Researcher: The target is a carboxypeptidase regulatory-like domain-containing protein from Flavobacteriales, and the sequence here may cover just one of its domains. The binder is an 83-residue minibinder.

Target sequence: MPMRFSCFLGLLLLALTSCYKSKPTSLRVEVKTISGSAVSGASVKVKGVPPDNTGNNLLLIDYEEATNGDGIAFFNLDGVYQPGQSGVAIVEVKALKTGLAAEEIVELKEEIDNRVELVLQ

Starting binder sequence: GLKFKKMRVKKLKDGSVIAPGLPLDKSIVGRLFKVLVDGKFYIATLKNISTSAKMLFSYIDDNNIVQKEIKDLKENPEVYYQQ

Predicted starting complex, target first:
């Protein structure tokens, strides 16, 4: 069989491996009133839940952002998952605006845009 | 022994939930529950409860490893609380 067929197959295999890039991990926190109105300028804090048995206070997730005009706070979480690390991170998400608050417990998934809705109360 | 009562979740008109006989707020953090995880019951400590009535549990699995489990009470999960 000619050498050109083998080279073409090898090149195709390399192209397939280059299509397996990791996707970004993010969290979008939508903050609303009880009536469903978007709340801009809400303080949103995202904090990781550490293992119970750690003697080390390594908190990989401890972020704060304000909601934008659509009531959304965006968190880039790409740095949360170290190379070779896999699994699910649990975070506590707290929103605060003008004496109203909400909290949610979220199981973050890698390589997706995680979304959560908080209704201030 | 330990006596556990099945949590009865009632959904209100505004979409919130209550459990008669059990306050669904921070006052119950630290209490022991019996929680179903992957077909098996574990004695778990409540670590947190959200304003949307999600409960974060900590339990020790069969390999003696501390695990976390989230139960969303709006989905009527099988959970028992210690009286």
């Amino acid at each position: 069989m000619p050498m050109r067929f083998s080279c073409f197959l090898g090149l195709l295999l390399l192209a397939l491996t280059s299509c397996y890039k990791s996707k970004p991990t993010s969290l979008r926190v939508e903050v609303k009133t009880i009536s469903g109105s978007a709340v801009s300028g809400a303080s949103v804090k995202v904090k990781g839940v550490p293992p119970d048995n750690t003697g080390n206070n390594l908190l990989l997730i401890d972020y704060e952002e304000a909601t934008n005009g659509d009531g959304i706070a965006f968190f880039n979480l790409d740095g949360v998952y170290q190379p070779g690390q896999s699994g699910v991170a649990i975070v506590e998400v707290k929103a605060l605006k003008t004496g109203l608050a909400a909290e949610e417990i979220v199981e973050l998934k890698e390589e997706i845009d995680n979304r959560v809705e908080l209704v201030l109360q | 022994g330990l006596k556990f009562k099945k949590m009865r979740v009632k959904k209100l008109k505004d979409g919130s939930v209550i459990a008669p006989g059990l306050p669904l707020d921070k006052s119950i953090v630290g209490r022991l529950f019996k929680v179903l995880v992957d077909g098996k019951f574990y004695i778990a400590t409540l670590k947190n409860i959200s304003t949307s009535a999600k409960m974060l549990f900590s339990y020790i699995d069969d390999n003696n490893i501390v695990q976390k489990e989230i139960k969303d009470l709006k989905e009527n999960p099988e959970v028992y609380y210690q009286q």

What does the site look like?

Modeller: It combines target strands, carrying Ile90, Glu92, Ala102 to Glu107 and Val119, with loop residues Val49 to Asp52 and Gln121. So a greasy patch of Val49, Ile90 and Ile105 sits among acidic residues: Asp52, Glu92, Glu103, Glu104 and Glu107. All structures and binding effects discussed here are computed predictions, not laboratory results.

Researcher: How does the starting binder meet that surface?

Modeller: In the model, its Lys26, Lys54 and Lys68 form salt bridges with target Glu103, Glu104 and Asp52. Leu56 and Ile70 cover the greasy patch. Asn48, Ser50, Thr51, Ser52 and Ser58 add hydrogen bonds, and Val66 rests against Asp52. This is the first parent sequence.

Researcher: Take K47A/L56I first. Lys47 is on binder strand 4 and Leu56 on strand 5.

Modeller: The double mutant is strongly disfavored by the calculation. In the parent sequence, Leu56 packs against target Val49, Ile90 and Ile105, while Lys47 only grazes Asp52. With both mutations, the model finds no reliable placement for the binder. Isoleucine is as greasy as leucine, so a change of shape may matter, but the alanine could contribute too.

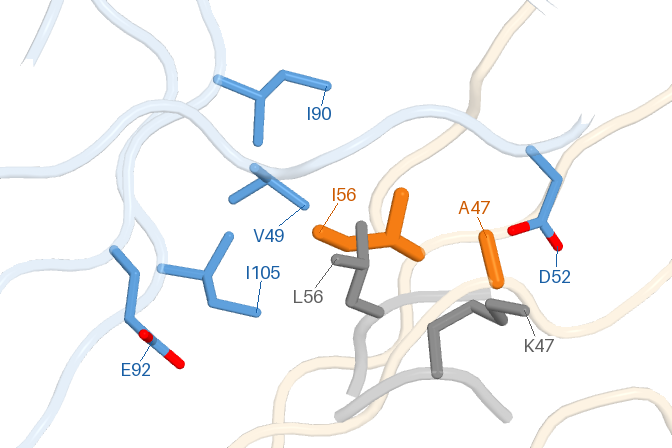
K47A/L56I near target Val49, Asp52, Ile90, Glu92 and Ile105, with the old side chains gray, the new ones orange and the target's residues blue. In every panel, a dashed line is a polar contact in that particular model; the description keeps to bonds found in a majority of the models.

Researcher: What about K54F/M55F, two neighbors on strand 5?

Modeller: This mutant is predicted to weaken binding greatly. Lys54 packs on target Glu104 and forms a salt bridge with it; Met55 has only slight contact with Ile105. The mutant's pose is unreliable. Phenylalanine cannot replace the charge of Lys54, a likely part of the loss, though M55F is not separated from it.

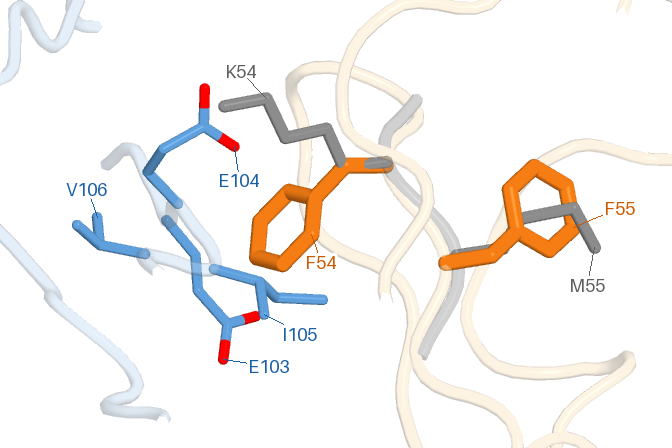
K54F/M55F laid onto the parent pose, near target Glu103, Glu104, Ile105 and Val106.

Researcher: Next is L56W/S58N, also on strand 5.

Modeller: Affinity is expected to fall sharply. Leu56 fills the greasy patch of Val49, Ile90 and Ile105, and Ser58 hydrogen-bonds to target Asp52. Neither contact can be relied on in the mutant, whose placement is uncertain. Tryptophan is much larger than leucine and may not fit, but S58N could also be responsible.

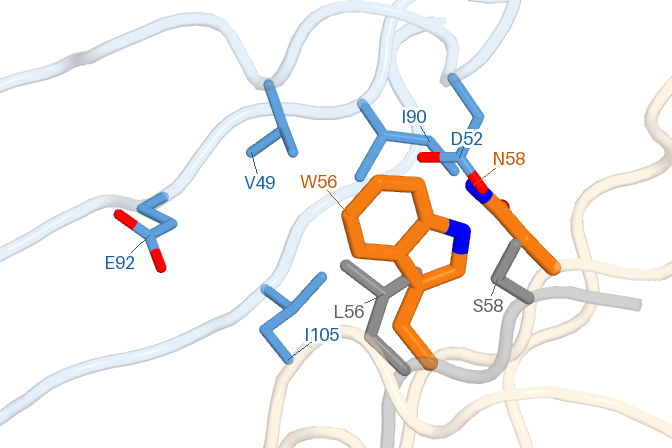
L56W/S58N near target Val49, Asp52, Ile90, Glu92 and Ile105.

Researcher: And K54A/L56V, which shortens two side chains on the same strand?

Modeller: The calculation strongly disfavors it. The parent sequence has the Lys54 salt bridge to target Glu104 and the Leu56 packing on Val49, Ile90 and Ile105. Alanine removes the charge and valine is smaller than leucine, so both contacts probably suffer. The model gives no trustworthy pose, and the two effects cannot be divided.

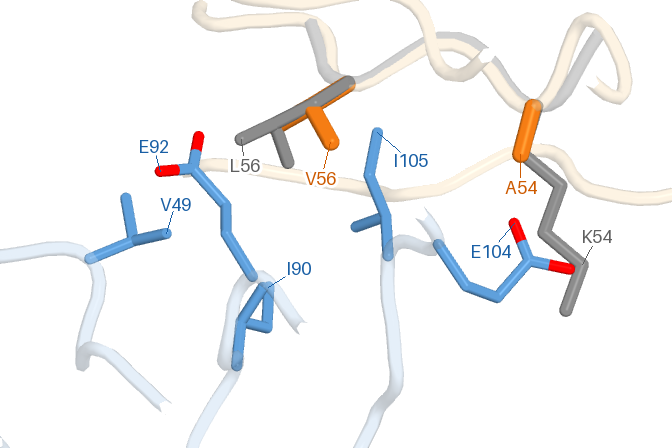
K54A/L56V laid onto the parent pose, near target Val49, Ile90, Glu92, Glu104 and Ile105.

Researcher: Consider K54L/K68R, which alters strand 5 and strand 6.

Modeller: Binding is predicted to weaken by a large margin. Lys54 pairs with target Glu104, while Lys68 pairs with Asp52 and packs on Val49 and Ile90. Arginine keeps the charge at 68, but leucine gives it up at 54, which may explain part of the drop. The binder's position is again unclear, so K68R cannot be judged alone.

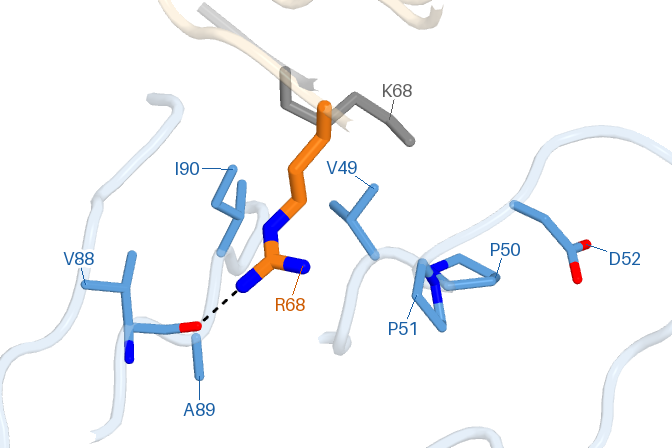
K68R near target Val49, Pro50, Pro51, Asp52, Val88, Ala89 and Ile90.

Researcher: T51V/V66I pairs a loop position with one on strand 6. What happens?

Modeller: The mutant is expected to have far lower affinity. Thr51 makes a backbone-to-backbone hydrogen bond with target Glu103, and its side chain makes another to that residue's backbone. It also packs on Ala102, while Val66 packs on Asp52. Valine has no hydroxyl to keep the side-chain bond, a plausible cost. No dependable pose remains, and V66I may add to the damage.

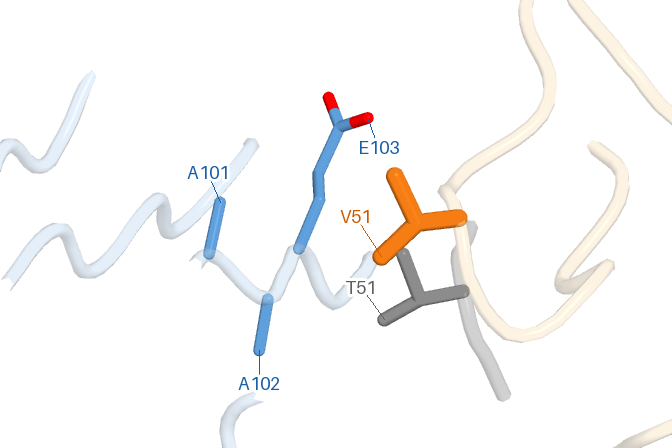
T51V laid onto the parent pose, near target Ala101, Ala102 and Glu103.

Researcher: Now K47P/S52D, at strand 4 and the loop after it.

Modeller: It is strongly disfavored by the calculation. Ser52 hydrogen-bonds to target Glu104, and Lys47 has a marginal contact with Asp52. Aspartate would bring negative charge toward a glutamate, so repulsion is a reasonable suspicion. Proline in a strand is also risky, and the uncertain pose does not tell the two apart.

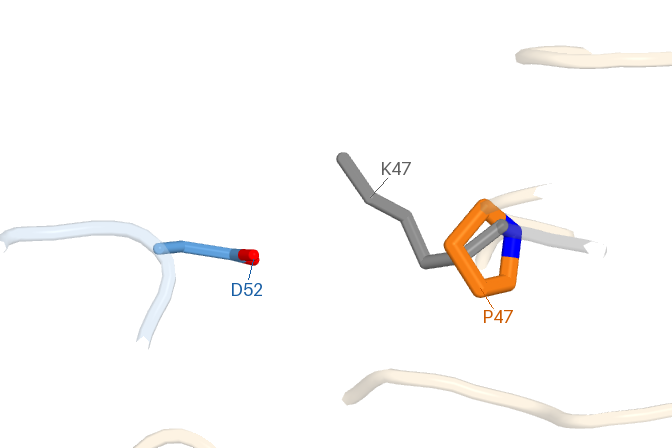
K47P laid onto the parent pose, near target Asp52.

Researcher: How does S50E/I70T fare, with one mutation on strand 4 and the other on strand 6?

Modeller: It is predicted to weaken binding severely. Ser50 hydrogen-bonds to target Glu104 and packs on Glu104 and Ile105; Ile70 packs on Ile90, Ile105 and Glu107. The mutant puts an acid beside an acid and a polar residue in a greasy contact. Either could hurt, and the model cannot place the binder with confidence.

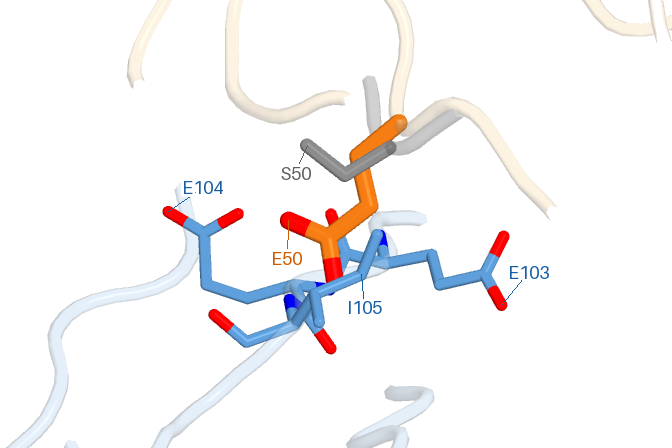
S50E laid onto the parent pose, near target Glu103, Glu104 and Ile105.

Researcher: K26H/T51R changes two loop residues. What is the result?

Modeller: Affinity is expected to drop heavily. Lys26 forms a salt bridge with target Glu103, the same residue that Thr51 hydrogen-bonds through both backbone and side chain. Histidine is less reliably charged than lysine, and arginine is far bulkier than threonine. Both are possible causes, but the pose is too unsure to assign blame.

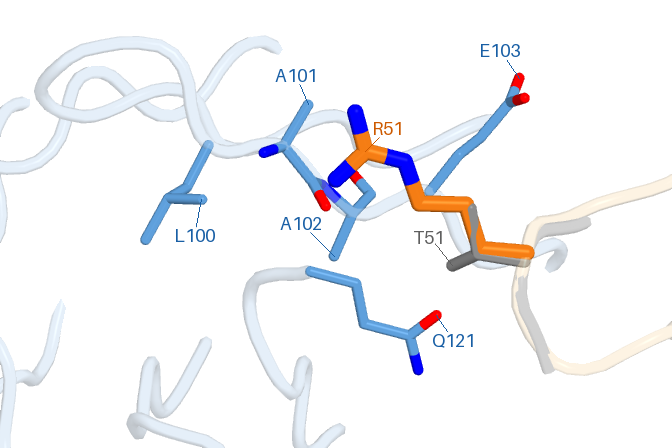
T51R laid onto the parent pose, near target Leu100, Ala101, Ala102, Glu103 and Gln121.

Researcher: K47R/K54R exchanges two lysines for arginines.

Modeller: This one is favored by the calculation, and it becomes the parent sequence. Arg54 keeps the packing and salt bridge with target Glu104 and adds a side-chain hydrogen bond to the backbone of Ile105. Arg47 has no steady contact, while the unchanged Val66 now packs on Asn53. The extra bond at 54 may help, but the mutations were not tested separately.

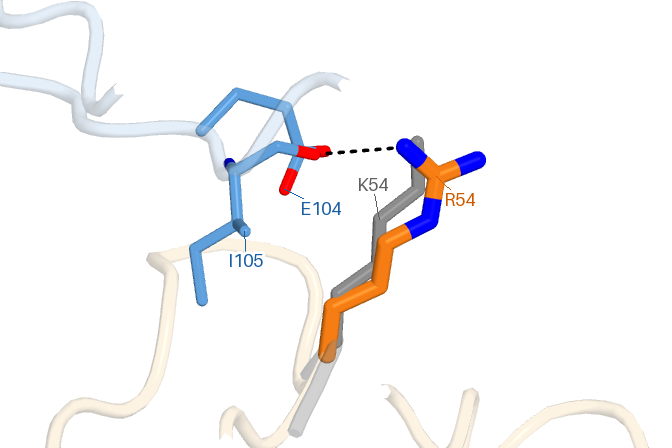
K54R near target Glu104 and Ile105.

Researcher: From that new parent, what does I49Y/R54G do on strands 4 and 5?

Modeller: It is predicted to weaken binding greatly. Glycine has no side chain to hold Arg54's salt bridge with target Glu104 or its bond to the Ile105 backbone. Ile49 touches Glu103 and Ile105 only lightly. Losing the charge is a likely factor, but the larger tyrosine is untested alone, and the mutant has no clear pose.

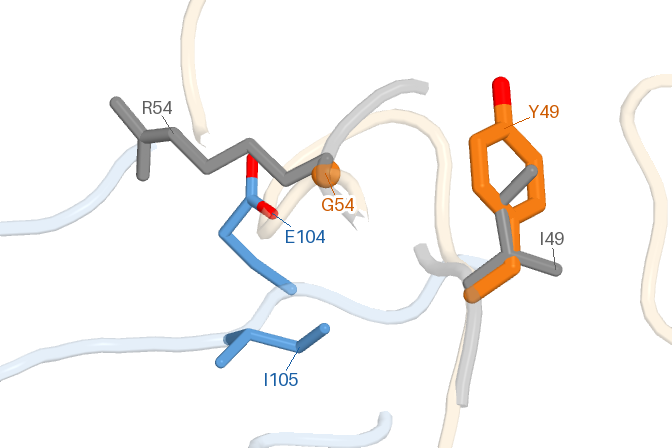
I49Y/R54G laid onto the parent pose, near target Glu104 and Ile105.

Researcher: R54K/K68L restores lysine at 54 and puts leucine at 68.

Modeller: The mutant is expected to enhance affinity, and it is the parent sequence from here on. Lys54 retains the packing and salt bridge with target Glu104 but loses the bond to the Ile105 backbone. Lys68 had packed only on Ile90 in the previous parent; Leu68 packs on Val49, Pro51 and Ile90. Arg47 now hydrogen-bonds to the backbones of Pro50 and Pro51, and Val66 shifts from Asn53 to Pro51. The greasier fit at 68 probably helps, though R54K came with it.

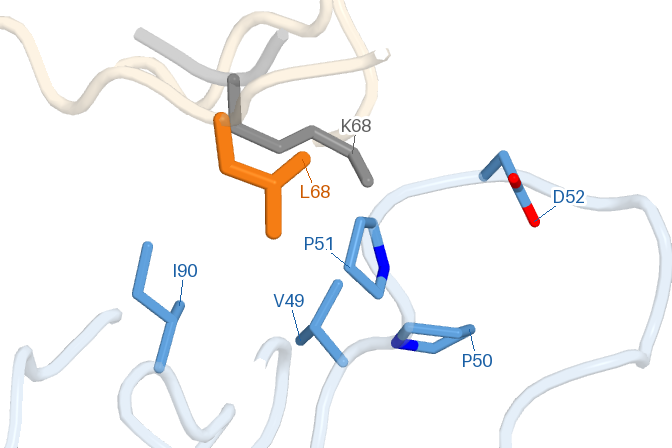
K68L near target Val49, Pro50, Pro51, Asp52 and Ile90.

Researcher: Then S52K/L68N, in the loop and on strand 6?

Modeller: It is strongly disfavored by the calculation. Asn68 exchanges the packing on target Val49, Pro51 and Ile90 for a hydrogen bond to the Pro50 backbone. Lys52 leaves Glu104 and bonds to the backbone of Glu117. Lys54 gains a bond to the Ile105 backbone, but Arg47 loses Pro51 and Val66 loses Asp52. A polar side chain seems a poor substitute at 68, with S52K a possible second cause.

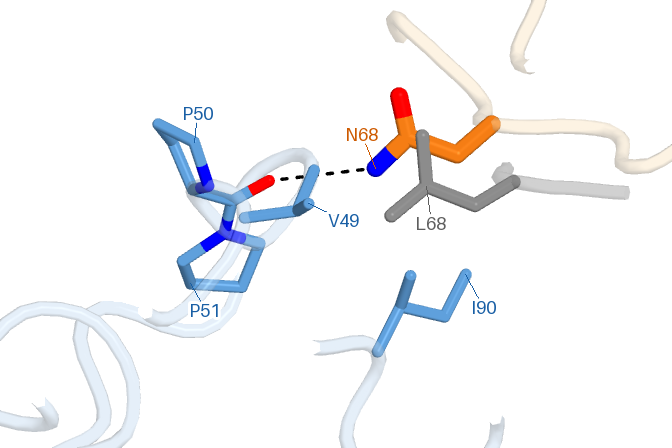
L68N near target Val49, Pro50, Pro51 and Ile90.

Researcher: What of I49P/K54N?

Modeller: Binding is predicted to weaken severely. Asparagine is uncharged, so the salt bridge from Lys54 to target Glu104 cannot persist. Ile49 makes only light contact with Glu103 and Ile105, yet proline could disturb its strand. The model offers no firm placement, leaving the shares of the two mutations unknown.

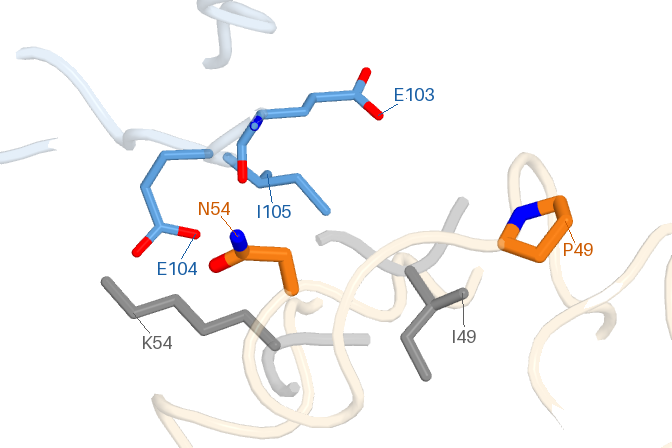
I49P/K54N laid onto the parent pose, near target Glu103, Glu104 and Ile105.

Researcher: And I49K/L68I?

Modeller: A large loss of affinity is expected. Leu68 packs on target Val49, Pro51 and Ile90, and isoleucine is similarly greasy, so polarity does not explain a problem there. I49K puts a charge where a greasy residue lightly touched Glu103 and Ile105. With no settled pose, the contacts do not show which mutation matters more.

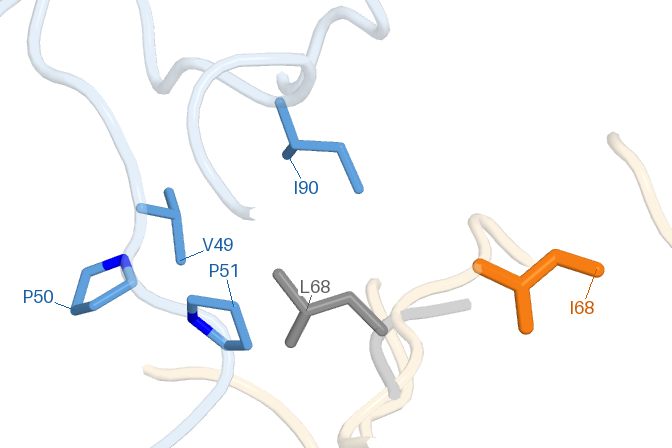
L68I laid onto the parent pose, near target Val49, Pro50, Pro51 and Ile90.

Researcher: T51D/S52A alters two adjacent loop residues.

Modeller: The calculation disfavors it strongly. Thr51 holds the target's Glu103 backbone and now packs on Gln121, while Ser52 hydrogen-bonds to Glu104. Aspartate adds negative charge near acidic residues, and alanine cannot make the serine's side-chain bond. Both are plausible costs, and the binder's placement is no longer credible.

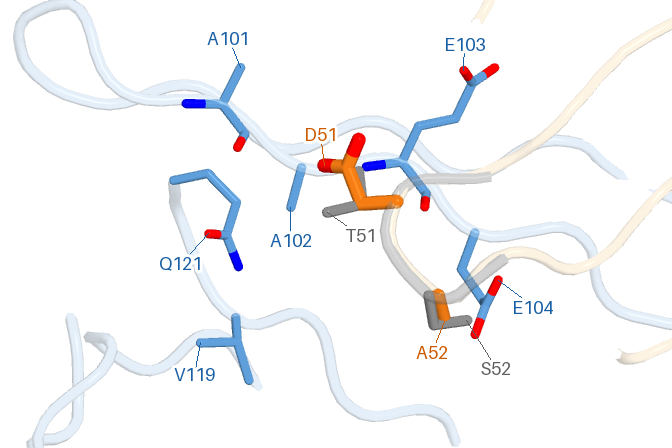
T51D/S52A laid onto the parent pose, near target Ala101, Ala102, Glu103, Glu104, Val119 and Gln121.

Researcher: Finally, T51S/P77K. Pro77 is in a loop with no steady target contact.

Modeller: It is predicted to weaken binding greatly. Ser51 keeps both hydrogen bonds to target Glu103 but loses the packing on Gln121, perhaps because it lacks threonine's methyl group. Lys77 still touches nothing steadily. Lys54 swaps its packing on Glu104 for Ile105 and bonds to that residue's backbone, and Val66 leaves Pro51. These modest shifts do not fully explain so large a drop.

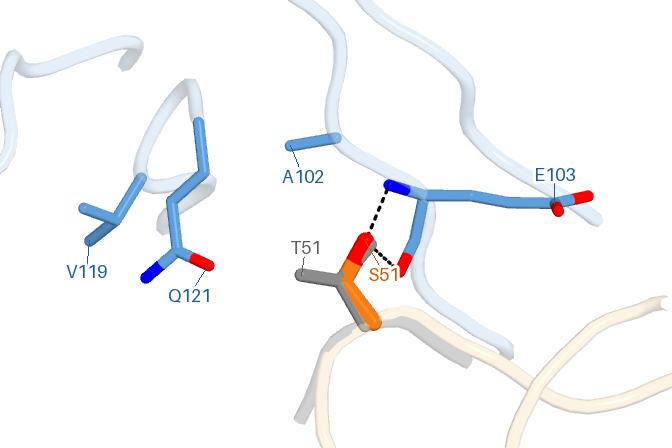
T51S near target Ala102, Glu103, Val119 and Gln121.

Researcher: Which sequence stands at the end?

Modeller: The parent sequence from R54K/K68L remains the best. It differs from the starting binder by K47R and K68L, with lysine back at 54, and is predicted to bind far better than the start.

Final binder sequence: GLKFKKMRVKKLKDGSVIAPGLPLDKSIVGRLFKVLVDGKFYIATLRNISTSAKMLFSYIDDNNIVQLEIKDLKENPEVYYQQ

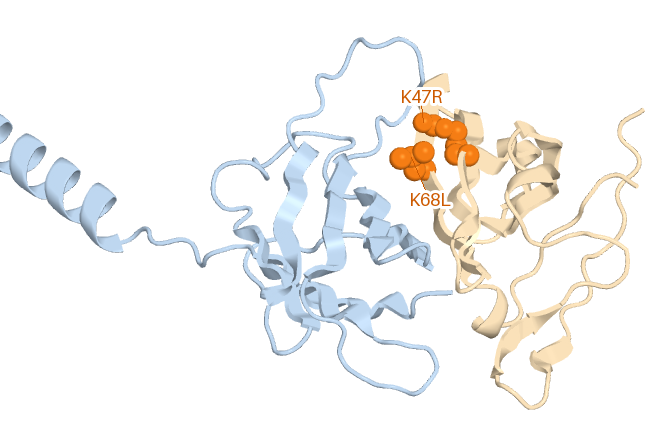
The whole final complex, with the target pale blue, the binder pale orange and the side chains that differ from the start as orange spheres.

Researcher: What, then, does this target want from a binder?

Modeller: The predictions favor a greasy center with polar and positive groups around it. Leu56, Leu68 and Ile70 cover target Val49, Ile90 and Ile105, with Leu68 also reaching Pro51. At 56, isoleucine, valine and tryptophan all appear in disfavored mutants; at 68, so do arginine, asparagine and isoleucine. Leucine is the safest choice at both, though every one of those tests carried a second mutation.

Position 54 wants a positive charge facing Glu104. Lysine and arginine both occur in favored sequences, whereas every uncharged replacement falls in a disfavored pair. Lys26 plays a similar part toward Glu103, and Arg47 can hold the backbones of Pro50 and Pro51.

Around the acidic residues, small polar side chains serve well: Asn48 toward Glu92 and Glu103, Ser50 and Ser52 toward Glu104, and Thr51 on the Glu103 backbone. It seems wise to keep Thr51, since even the mutant with serine there is disfavored. Avoid adding acids at 50, 51 or 52, losing the charge at 54, or placing polar groups at 68 and 70. Because the mutations came in pairs, these are leanings to test singly, not settled rules.